Q: The target is a BolA family protein: MTIDEIKNKIESGLPDSKVTILDPYKDGVHIKAIVIYKGFEGKSILEQHRMVYETLKEELKQEVHALALETRIQE

The starting antibody Fv is: VH: EVQLVESGAEVKKPGSSVKVSCKASGYTSDALESHWVRQAPGQGLEWMGGIILVFDDAYYAQKFQGRVTITADESTSTAYMELSSLRSEDTAVYYCARWFFVDNGWTQVWGQGTTVTVSS VL: QSALTQPASVSGSLGQSVTISCTGTSSDNIGGNPVSWYQQHPGKAPNLMIYESYRQSGVSNRFSGSKSGNTASLTISGLQAEDEADYYCSSPQKRHRYVFGGGTKLTVL

The two are predicted to dock like this:
């Protein structure tokens, strides 16, 4: 799965979010996502992370082996 | 520095179960893949299964399907592996391994190993 | 049962180079999947040395990994006594499946 595909999946599930994907090994399976989304307001870090995971649920089951998250309400 | 600390050595009777824990220290929870690998005396490494700590769904090597249950407690950054219906062939060192994102890169850390001895 | 194929043992003299091979199967293909190399000293946990061609932090540049087709190679140059250990390849496969090679014992003469 490409970086752009991962980014598009997250942005589609979290409209108006800003997503940055890091793939240091360039393998599409060990990635970090930085997600800025106003919809995280009032939610715990665990809830924010789960909102992102739901956008990638099938990909995490099949291709992605490690996903680190950084979630923010604003820049 | 991130460390994985496993629970202590176990001596078990055939037919019983064992549950090994693997806790991360020095790191907070992420969607991190955690693996269980065992090594019988004088043998190679054998992948048993794994879990991403925030997922309910674990995944297992076919050989262990039905006997192994892998779970996680994200709030404590702890993974668990339970192996049931133990037999002497299950005598091994059980390792956990987990990927972490630190210093803008991925690092894999292994626990110290948990020795499980199955004897009558 | 079928693991990635590694030679059971290899040996080399101090200061020489050795190469340890790791070959996939049709069901455990490594041409399209990442390959990792682990070093294990007796009584210790395995230690990740190489992920694909990337050396892990603290790993000497004497260790290098390469892959061609369905065969990966770990090359250790300038052999030292402490390089005597067991070496395993592994590969994450689709659907979160992982496979290990059978392991290679390296003897430094």
């Amino acid at each position: 799965m490409t970086i752009d595909e991962i980014k598009n999946k997250i942005e589609s599930g979290l409209p108006d979010s800003k997503v940055t994907i890091l793939d240091p090994y360039k393998d599409g399976v060990h990635i970090k996502a930085i997600v800025i989304y106003k919809g995280f307001e009032g939610k715990s870090i665990l809830e924010q992370h789960r909102m992102v995971y739901e956008t990638l649920k099938e990909e995490l089951k099949q291709e992605v082996h490690a996903l680190a998250l950084e979630t923010r309400i604003q820049e | 520095e991130v460390q994985l600390v496993e629970s202590g050595a176990e001596v078990k009777k055939p037919g019983s179960s064992v549950k090994v824990s693997c806790k991360a220290s020095g790191y907070t929870s992420d969607a991190l893949e955690s693996h269980w690998v065992r090594q019988a005396p004088g043998q190679g490494l054998e992948w048993m299964g794994g879990i991403i700590l925030v997922f309910d769904d674990a995944y297992y090597a076919q050989k262990f399907q039905g006997r192994v249950t892998i779970t996680a407690d994200e709030s404590t950054s702890t993974a668990y592996m339970e192996l049931s219906s133990l037999r002497s062939e299950d005598t091994a060192v059980y390792y956990c391994a987990r990927w972490f994102f630190v210093d803008n890169g991925w690092t894999q850390v292994w626990g110290q190993g948990t020795t499980v001895t199955v004897s009558s | 049962q079928s693991a990635l194929t590694q030679p059971a043992s290899v040996s080399g003299s101090l200061g020489q180079s050795v190469t340890i091979s790791c070959t996939g199967t049709s069901s455990d293909n490594i041409g399209g999947n990442p390959v990792s190399w682990y070093q294990q000293h007796p009584g210790k946990a395995p230690n990740l040395m190489i992920y694909e061609s990337y050396r892990q932090s603290g790993v000497s540049n004497r260790f290098s990994g390469s892959k061609s087709g369905n065969t990966a190679s770990l090359t250790i140059s300038g052999l030292q006594a402490e390089d005597e250990a067991d070496y395993y390849c592994s590969s994450p496969q689709k659907r979160h499946r992982y496979v290990f090679g059978g392991g290679t014992k390296l003897t430094v003469l």

A: Every structure and change in binding discussed here is a computed prediction, plausible perhaps, but not a measurement.

Q: With each chain numbered sequentially, the first trial makes the light-chain swap K94R. What happens?

A: The modelled interaction is about as strong as before. Lysine in this CDR-L3 position only grazes target Q62 and E63, and arginine grazes Q62, so a marginal contact stays marginal and keeps its charge. The starting design remains the template, the best so far, on which each trial builds.

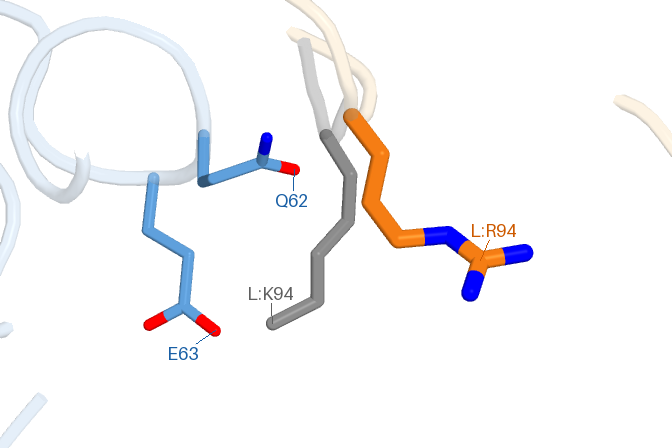
Light-chain K94R is shown with the old side chain in gray, the new one in orange, and target Q62 and E63 in blue. These views use one predicted model apiece and draw its polar contacts as dashes; the text goes by what most predictions agree on, which may be fewer bonds.

Q: What about light-chain R95K, next door?

A: Predicted binding hardly moves, and the swap is not kept. Arginine's backbone hydrogen-bonds to the backbone of target Q62, whereas lysine only brushes that residue. The bond apparently contributes little.

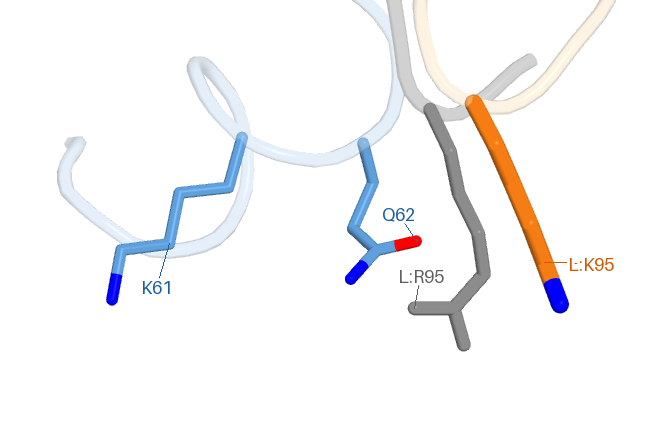
Light-chain R95K appears beside target K61 and Q62.

Q: How do heavy-chain D30Q and F55R fare together with light-chain H96F?

A: They leave the modelled interface roughly level, so the template stands. In CDR-H1, heavy-chain Q30 replaces aspartate's faint contacts with packing against target A68 and a hydrogen bond to the L69 backbone. In CDR-H2, heavy-chain R55 gives up target Y53, keeps L60 and bonds to the K57 backbone, but brings its positive charge near K61. Light-chain F96 loses histidine's hold on target L60, K61, V64 and H65. Gains and losses may cancel.

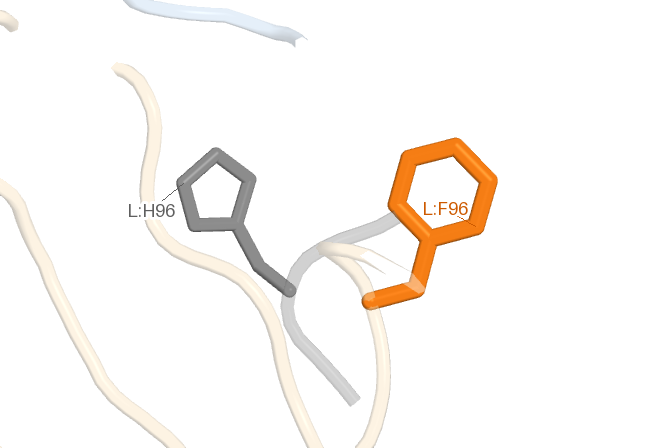
Light-chain H96F is shown with the old binder laid onto the new pose and no target residue near enough to draw.

Q: And light-chain R95L?

A: This makes no real difference to predicted binding and is set aside. The backbone bond to target Q62 again becomes a glancing touch, and even the positive charge seems dispensable.

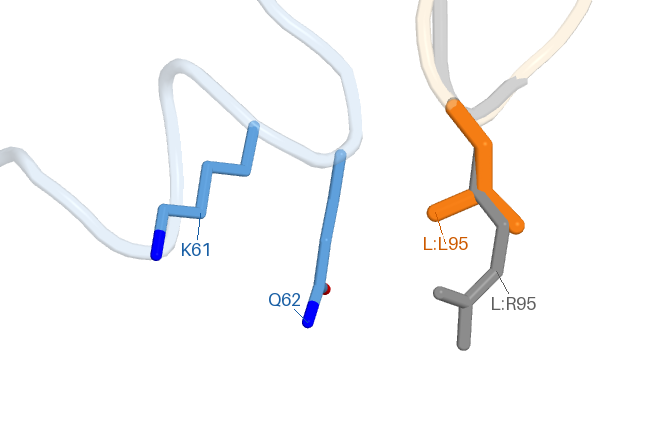
Light-chain R95L is drawn with target K61 and Q62.

Q: What comes of heavy-chain F101R with light-chain Y51N and K94E?

A: That design is predicted to bind far more weakly and is dropped. In the template, heavy-chain F101 in CDR-H3 rests on target P24, K32 and A68, light-chain Y51 engages target Y25, D27 and H30, and light-chain K94 lies near target E63. The variant cannot be placed reliably, so its contacts are unknown. Lost aromatic packing is a possible cause, but no single swap can be blamed.

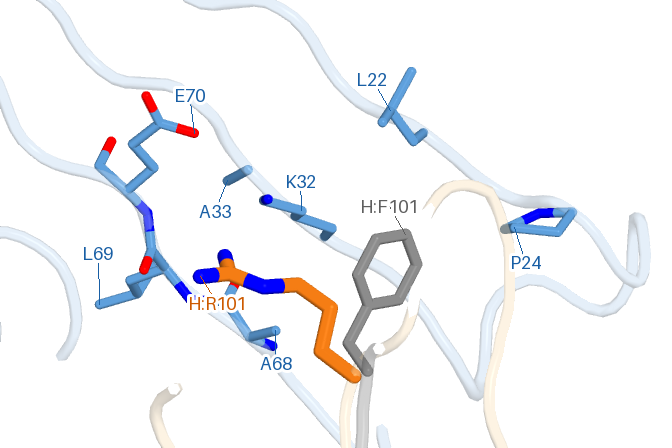
Heavy-chain F101R is laid onto the template's pose, among target residues including P24, K32 and A68.

Q: What does light-chain Y51R do alone?

A: The modelled interaction gets weaker, leaving the template in place. This framework tyrosine lies against target Y25, D27 and H30 and hydrogen-bonds to D27 and H30. Arginine might seem a natural partner for the aspartate, but no dependable pose emerges. Perhaps a long, charged side chain fits poorly here.

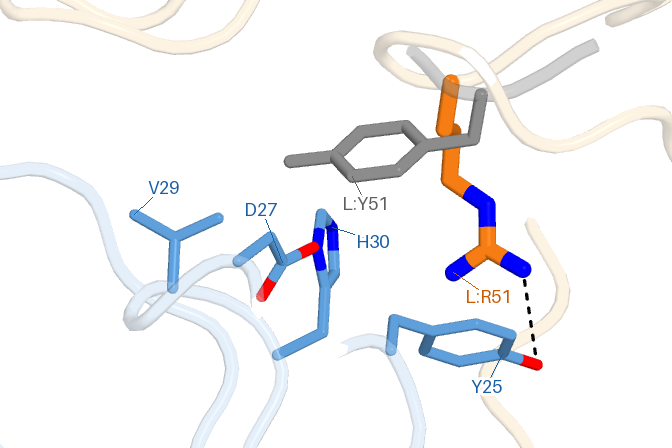
Light-chain Y51R is shown with target Y25, D27, V29 and H30.

Q: How about light-chain P34I, in CDR-L1?

A: Predicted binding is essentially unchanged, so proline stays. It only skims target D27 and V29, while isoleucine makes a firmer hydrophobic contact with V29. Elsewhere, heavy-chain L32 gains target L60, but heavy-chain A31 loses its hold on target Y53 and its backbone bond to L67, which may offset the gains.

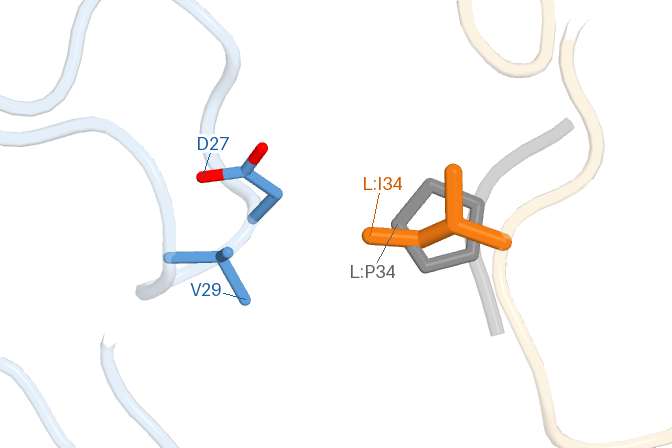
Light-chain P34I appears with target D27 and V29.

Q: What happens with light-chain Y51T?

A: The design is predicted to bind more tightly and becomes the template. Threonine keeps only the packing against target Y25, giving up the hydrogen bonds to D27 and H30. Across the interface, heavy-chain L32 now settles against target Y53, A66 and L67, while heavy-chain A31 loses target Y53 and its backbone bond to L67. The smaller side chain may let the Fv seat itself differently, in a way worth more than the lost bonds.

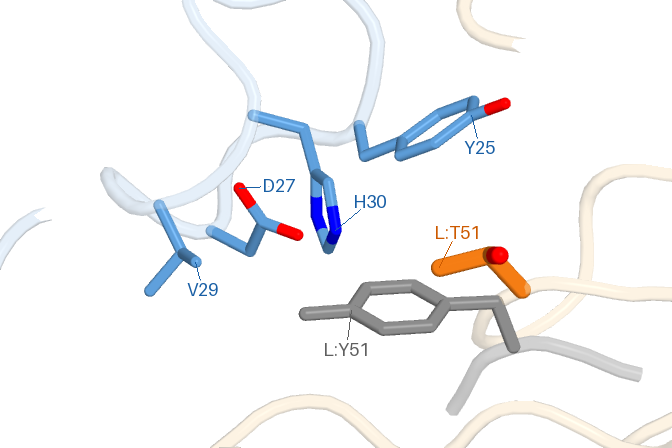
Light-chain Y51T is drawn beside target Y25, D27, V29 and H30.

Q: From there, what do heavy-chain D57T and W106F do with light-chain T51Y?

A: The modelled interface deteriorates, and none is kept. Heavy-chain T57 meets target K61, which aspartate hardly reaches. In CDR-H3, heavy-chain F106 retains much of tryptophan's packing and adds target P24, but loses L67 and lacks the ring NH to bond with the H30 backbone. Light-chain Y51 regains its old contacts, as does heavy-chain A31, while heavy-chain L32 leaves target Y53. The smaller ring or the returning tyrosine could be responsible, but this trial cannot separate the swaps.

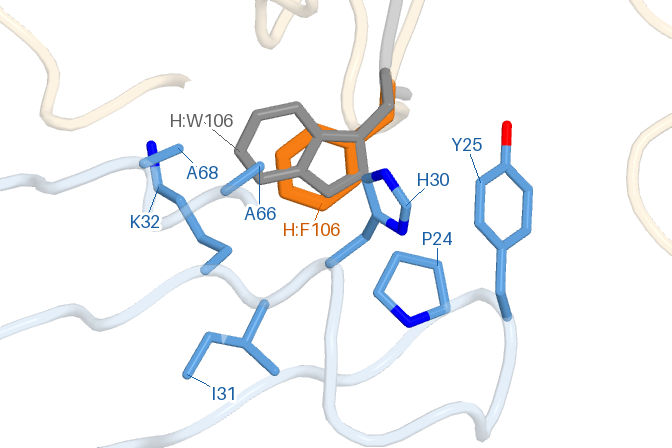
Heavy-chain W106F is shown among target residues including Y25, H30, I31 and A68.

Q: And heavy-chain I52L and W99Y with light-chain Q93T?

A: Weaker binding is predicted, so the template holds. Heavy-chain L52 keeps target L60 and adds K61. However, heavy-chain Y99 scarcely reaches target H30, where the larger tryptophan covers H30 and A66, and light-chain T93 loses the bond from glutamine's backbone to target H65. Those losses may outweigh the gains, which include new hydrogen bonds from light-chain R97 to the target backbone at L60 and K61.

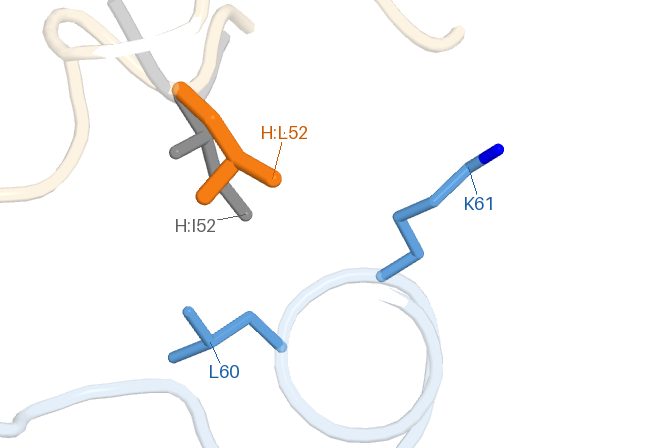
Heavy-chain I52L appears next to target L60 and K61.

Q: What follows from heavy-chain F55H with light-chain R97H and Y98L?

A: The modelled interaction weakens, and the swaps are discarded. Heavy-chain F55 lies along target Y53, E54 and K57, whereas the smaller, more polar histidine just grazes E54 and K57. Light-chain L98 loses tyrosine's packing against target H65, and light-chain position 97 only brushes that residue either way. The lost aromatic contacts are likely suspects, though neither is tested alone.

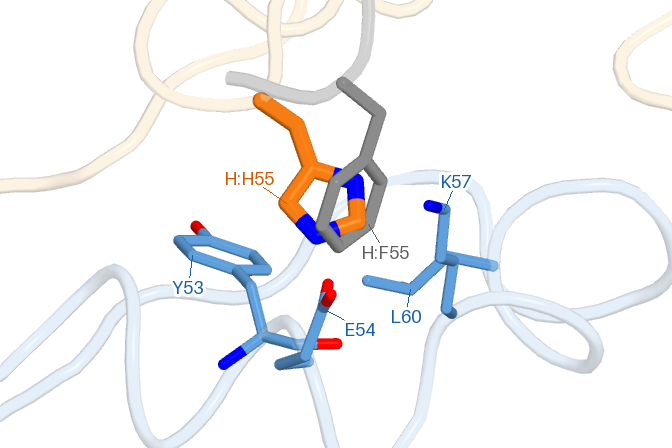
Heavy-chain F55H is drawn with target Y53, E54, K57 and L60.

Q: How does heavy-chain W106N fare?

A: The modelled interface deteriorates sharply, so tryptophan stays. It spreads over target Y25, H30, I31, A66, L67 and A68, with hydrogen bonds to Y25 and the H30 backbone. With asparagine there is no trustworthy pose. A small polar side chain presumably cannot replace that broad surface.

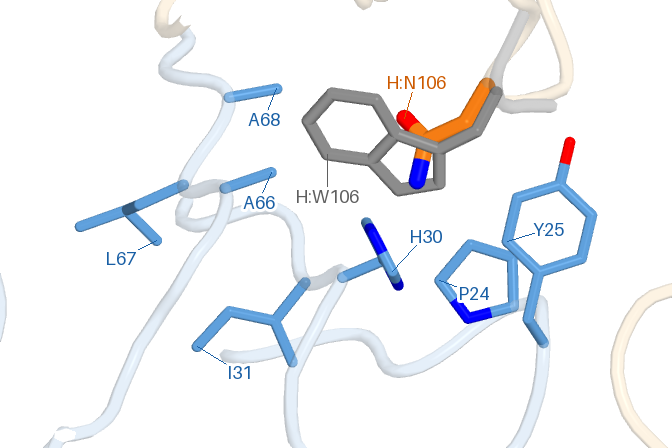
Heavy-chain W106N is shown amid target residues including Y25, H30, I31 and L67.

Q: What about heavy-chain D30I and D57Y with light-chain Q56V?

A: The modelled interaction gets stronger, and all three enter the template. Both aspartates make only faint contact. In their place, heavy-chain I30 nestles against target L46 and H49, and heavy-chain Y57 lies against target K61. Light-chain V56 loses glutamine's hydrogen bond to target Y25, and heavy-chain L32 trades target A66 and L67 for L60. Added nonpolar contact with the target's helices plausibly helps, but the credit belongs to the set.

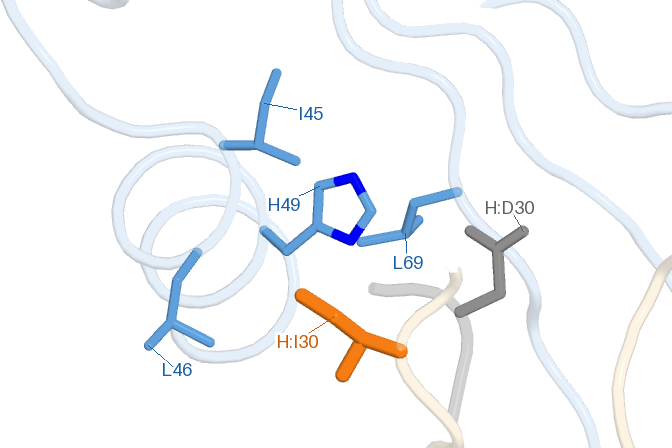
Heavy-chain D30I appears with target I45, L46, H49 and L69.

Q: What does heavy-chain V54E do?

A: This variant is predicted to bind much more weakly, and valine is retained. Valine sits against target R50 and Y53, with its backbone bonded to R50. Glutamate leaves R50, contacts target L46, H49 and Y53, and hydrogen-bonds to H49 and Y53. Meanwhile heavy-chain I30 loses target L46, and heavy-chain L32 loses target Y53 and L60. Partly burying a charge and displacing hydrophobic neighbours probably costs more than the new bonds return.

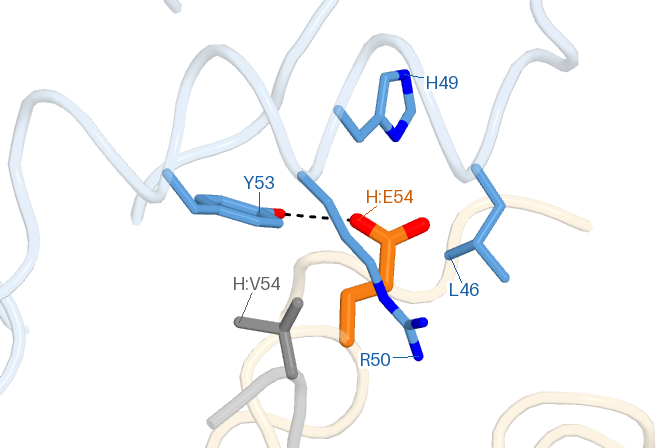
Heavy-chain V54E is drawn beside target L46, H49, R50 and Y53.

Q: And light-chain T51Y by itself?

A: Predicted binding gets weaker, so threonine stays. Tyrosine adds packing and hydrogen bonds with target D27 and H30 to the Y25 contact, but light-chain P34 comes away from target D27, V29 and H30. This supports the idea that bulk here keeps other parts of the Fv from settling onto the target.

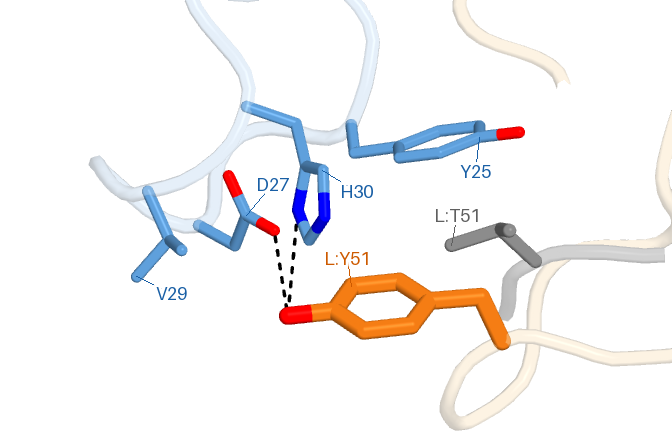
Light-chain T51Y is shown next to target Y25, D27, V29 and H30.

Q: Which design is best overall?

A: It carries heavy-chain D30I and D57Y with light-chain Y51T and Q56V. It is predicted to bind far more tightly than the start, with moderate confidence in the modelled interface.

Its sequence is: VH: EVQLVESGAEVKKPGSSVKVSCKASGYTSIALESHWVRQAPGQGLEWMGGIILVFDYAYYAQKFQGRVTITADESTSTAYMELSSLRSEDTAVYYCARWFFVDNGWTQVWGQGTTVTVSS VL: QSALTQPASVSGSLGQSVTISCTGTSSDNIGGNPVSWYQQHPGKAPNLMITESYRVSGVSNRFSGSKSGNTASLTISGLQAEDEADYYCSSPQKRHRYVFGGGTKLTVL

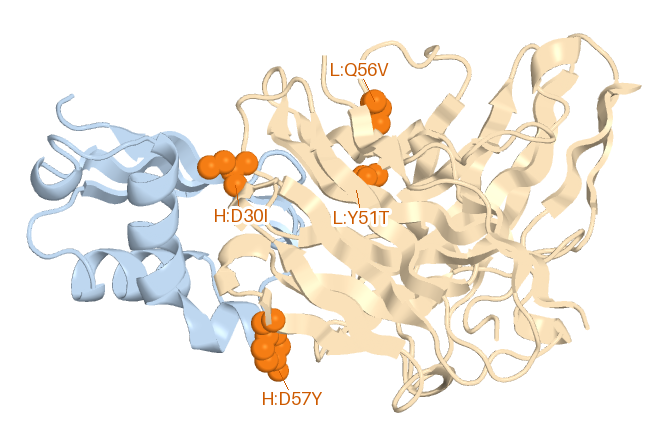
The whole final complex is shown with the target in pale blue, the binder in pale orange, and side chains that differ from the start as orange spheres.

Q: What does this target want from a binder?

A: The predictions favor large aromatics in CDR-H3, above all heavy-chain W106 against target Y25, H30, I31 and A66 to A68. Heavy-chain W99 and F101 also seem worth keeping, as does light-chain Y98 on target H65, though that evidence comes from combined swaps.

Along the target's helices, from L46 to K61, they favor hydrophobic and aromatic side chains: heavy-chain I30, L32, I52, V54, F55 and Y57, of which only V54 is tested alone. At light-chain position 51, small threonine is preferred to tyrosine or arginine, while the single swaps at light-chain positions 34, 94 and 95 make little difference.

They argue against a small polar residue at heavy-chain position 106, a negative charge at heavy-chain position 54, and hydrogen bonds gained at the expense of neighbouring packing.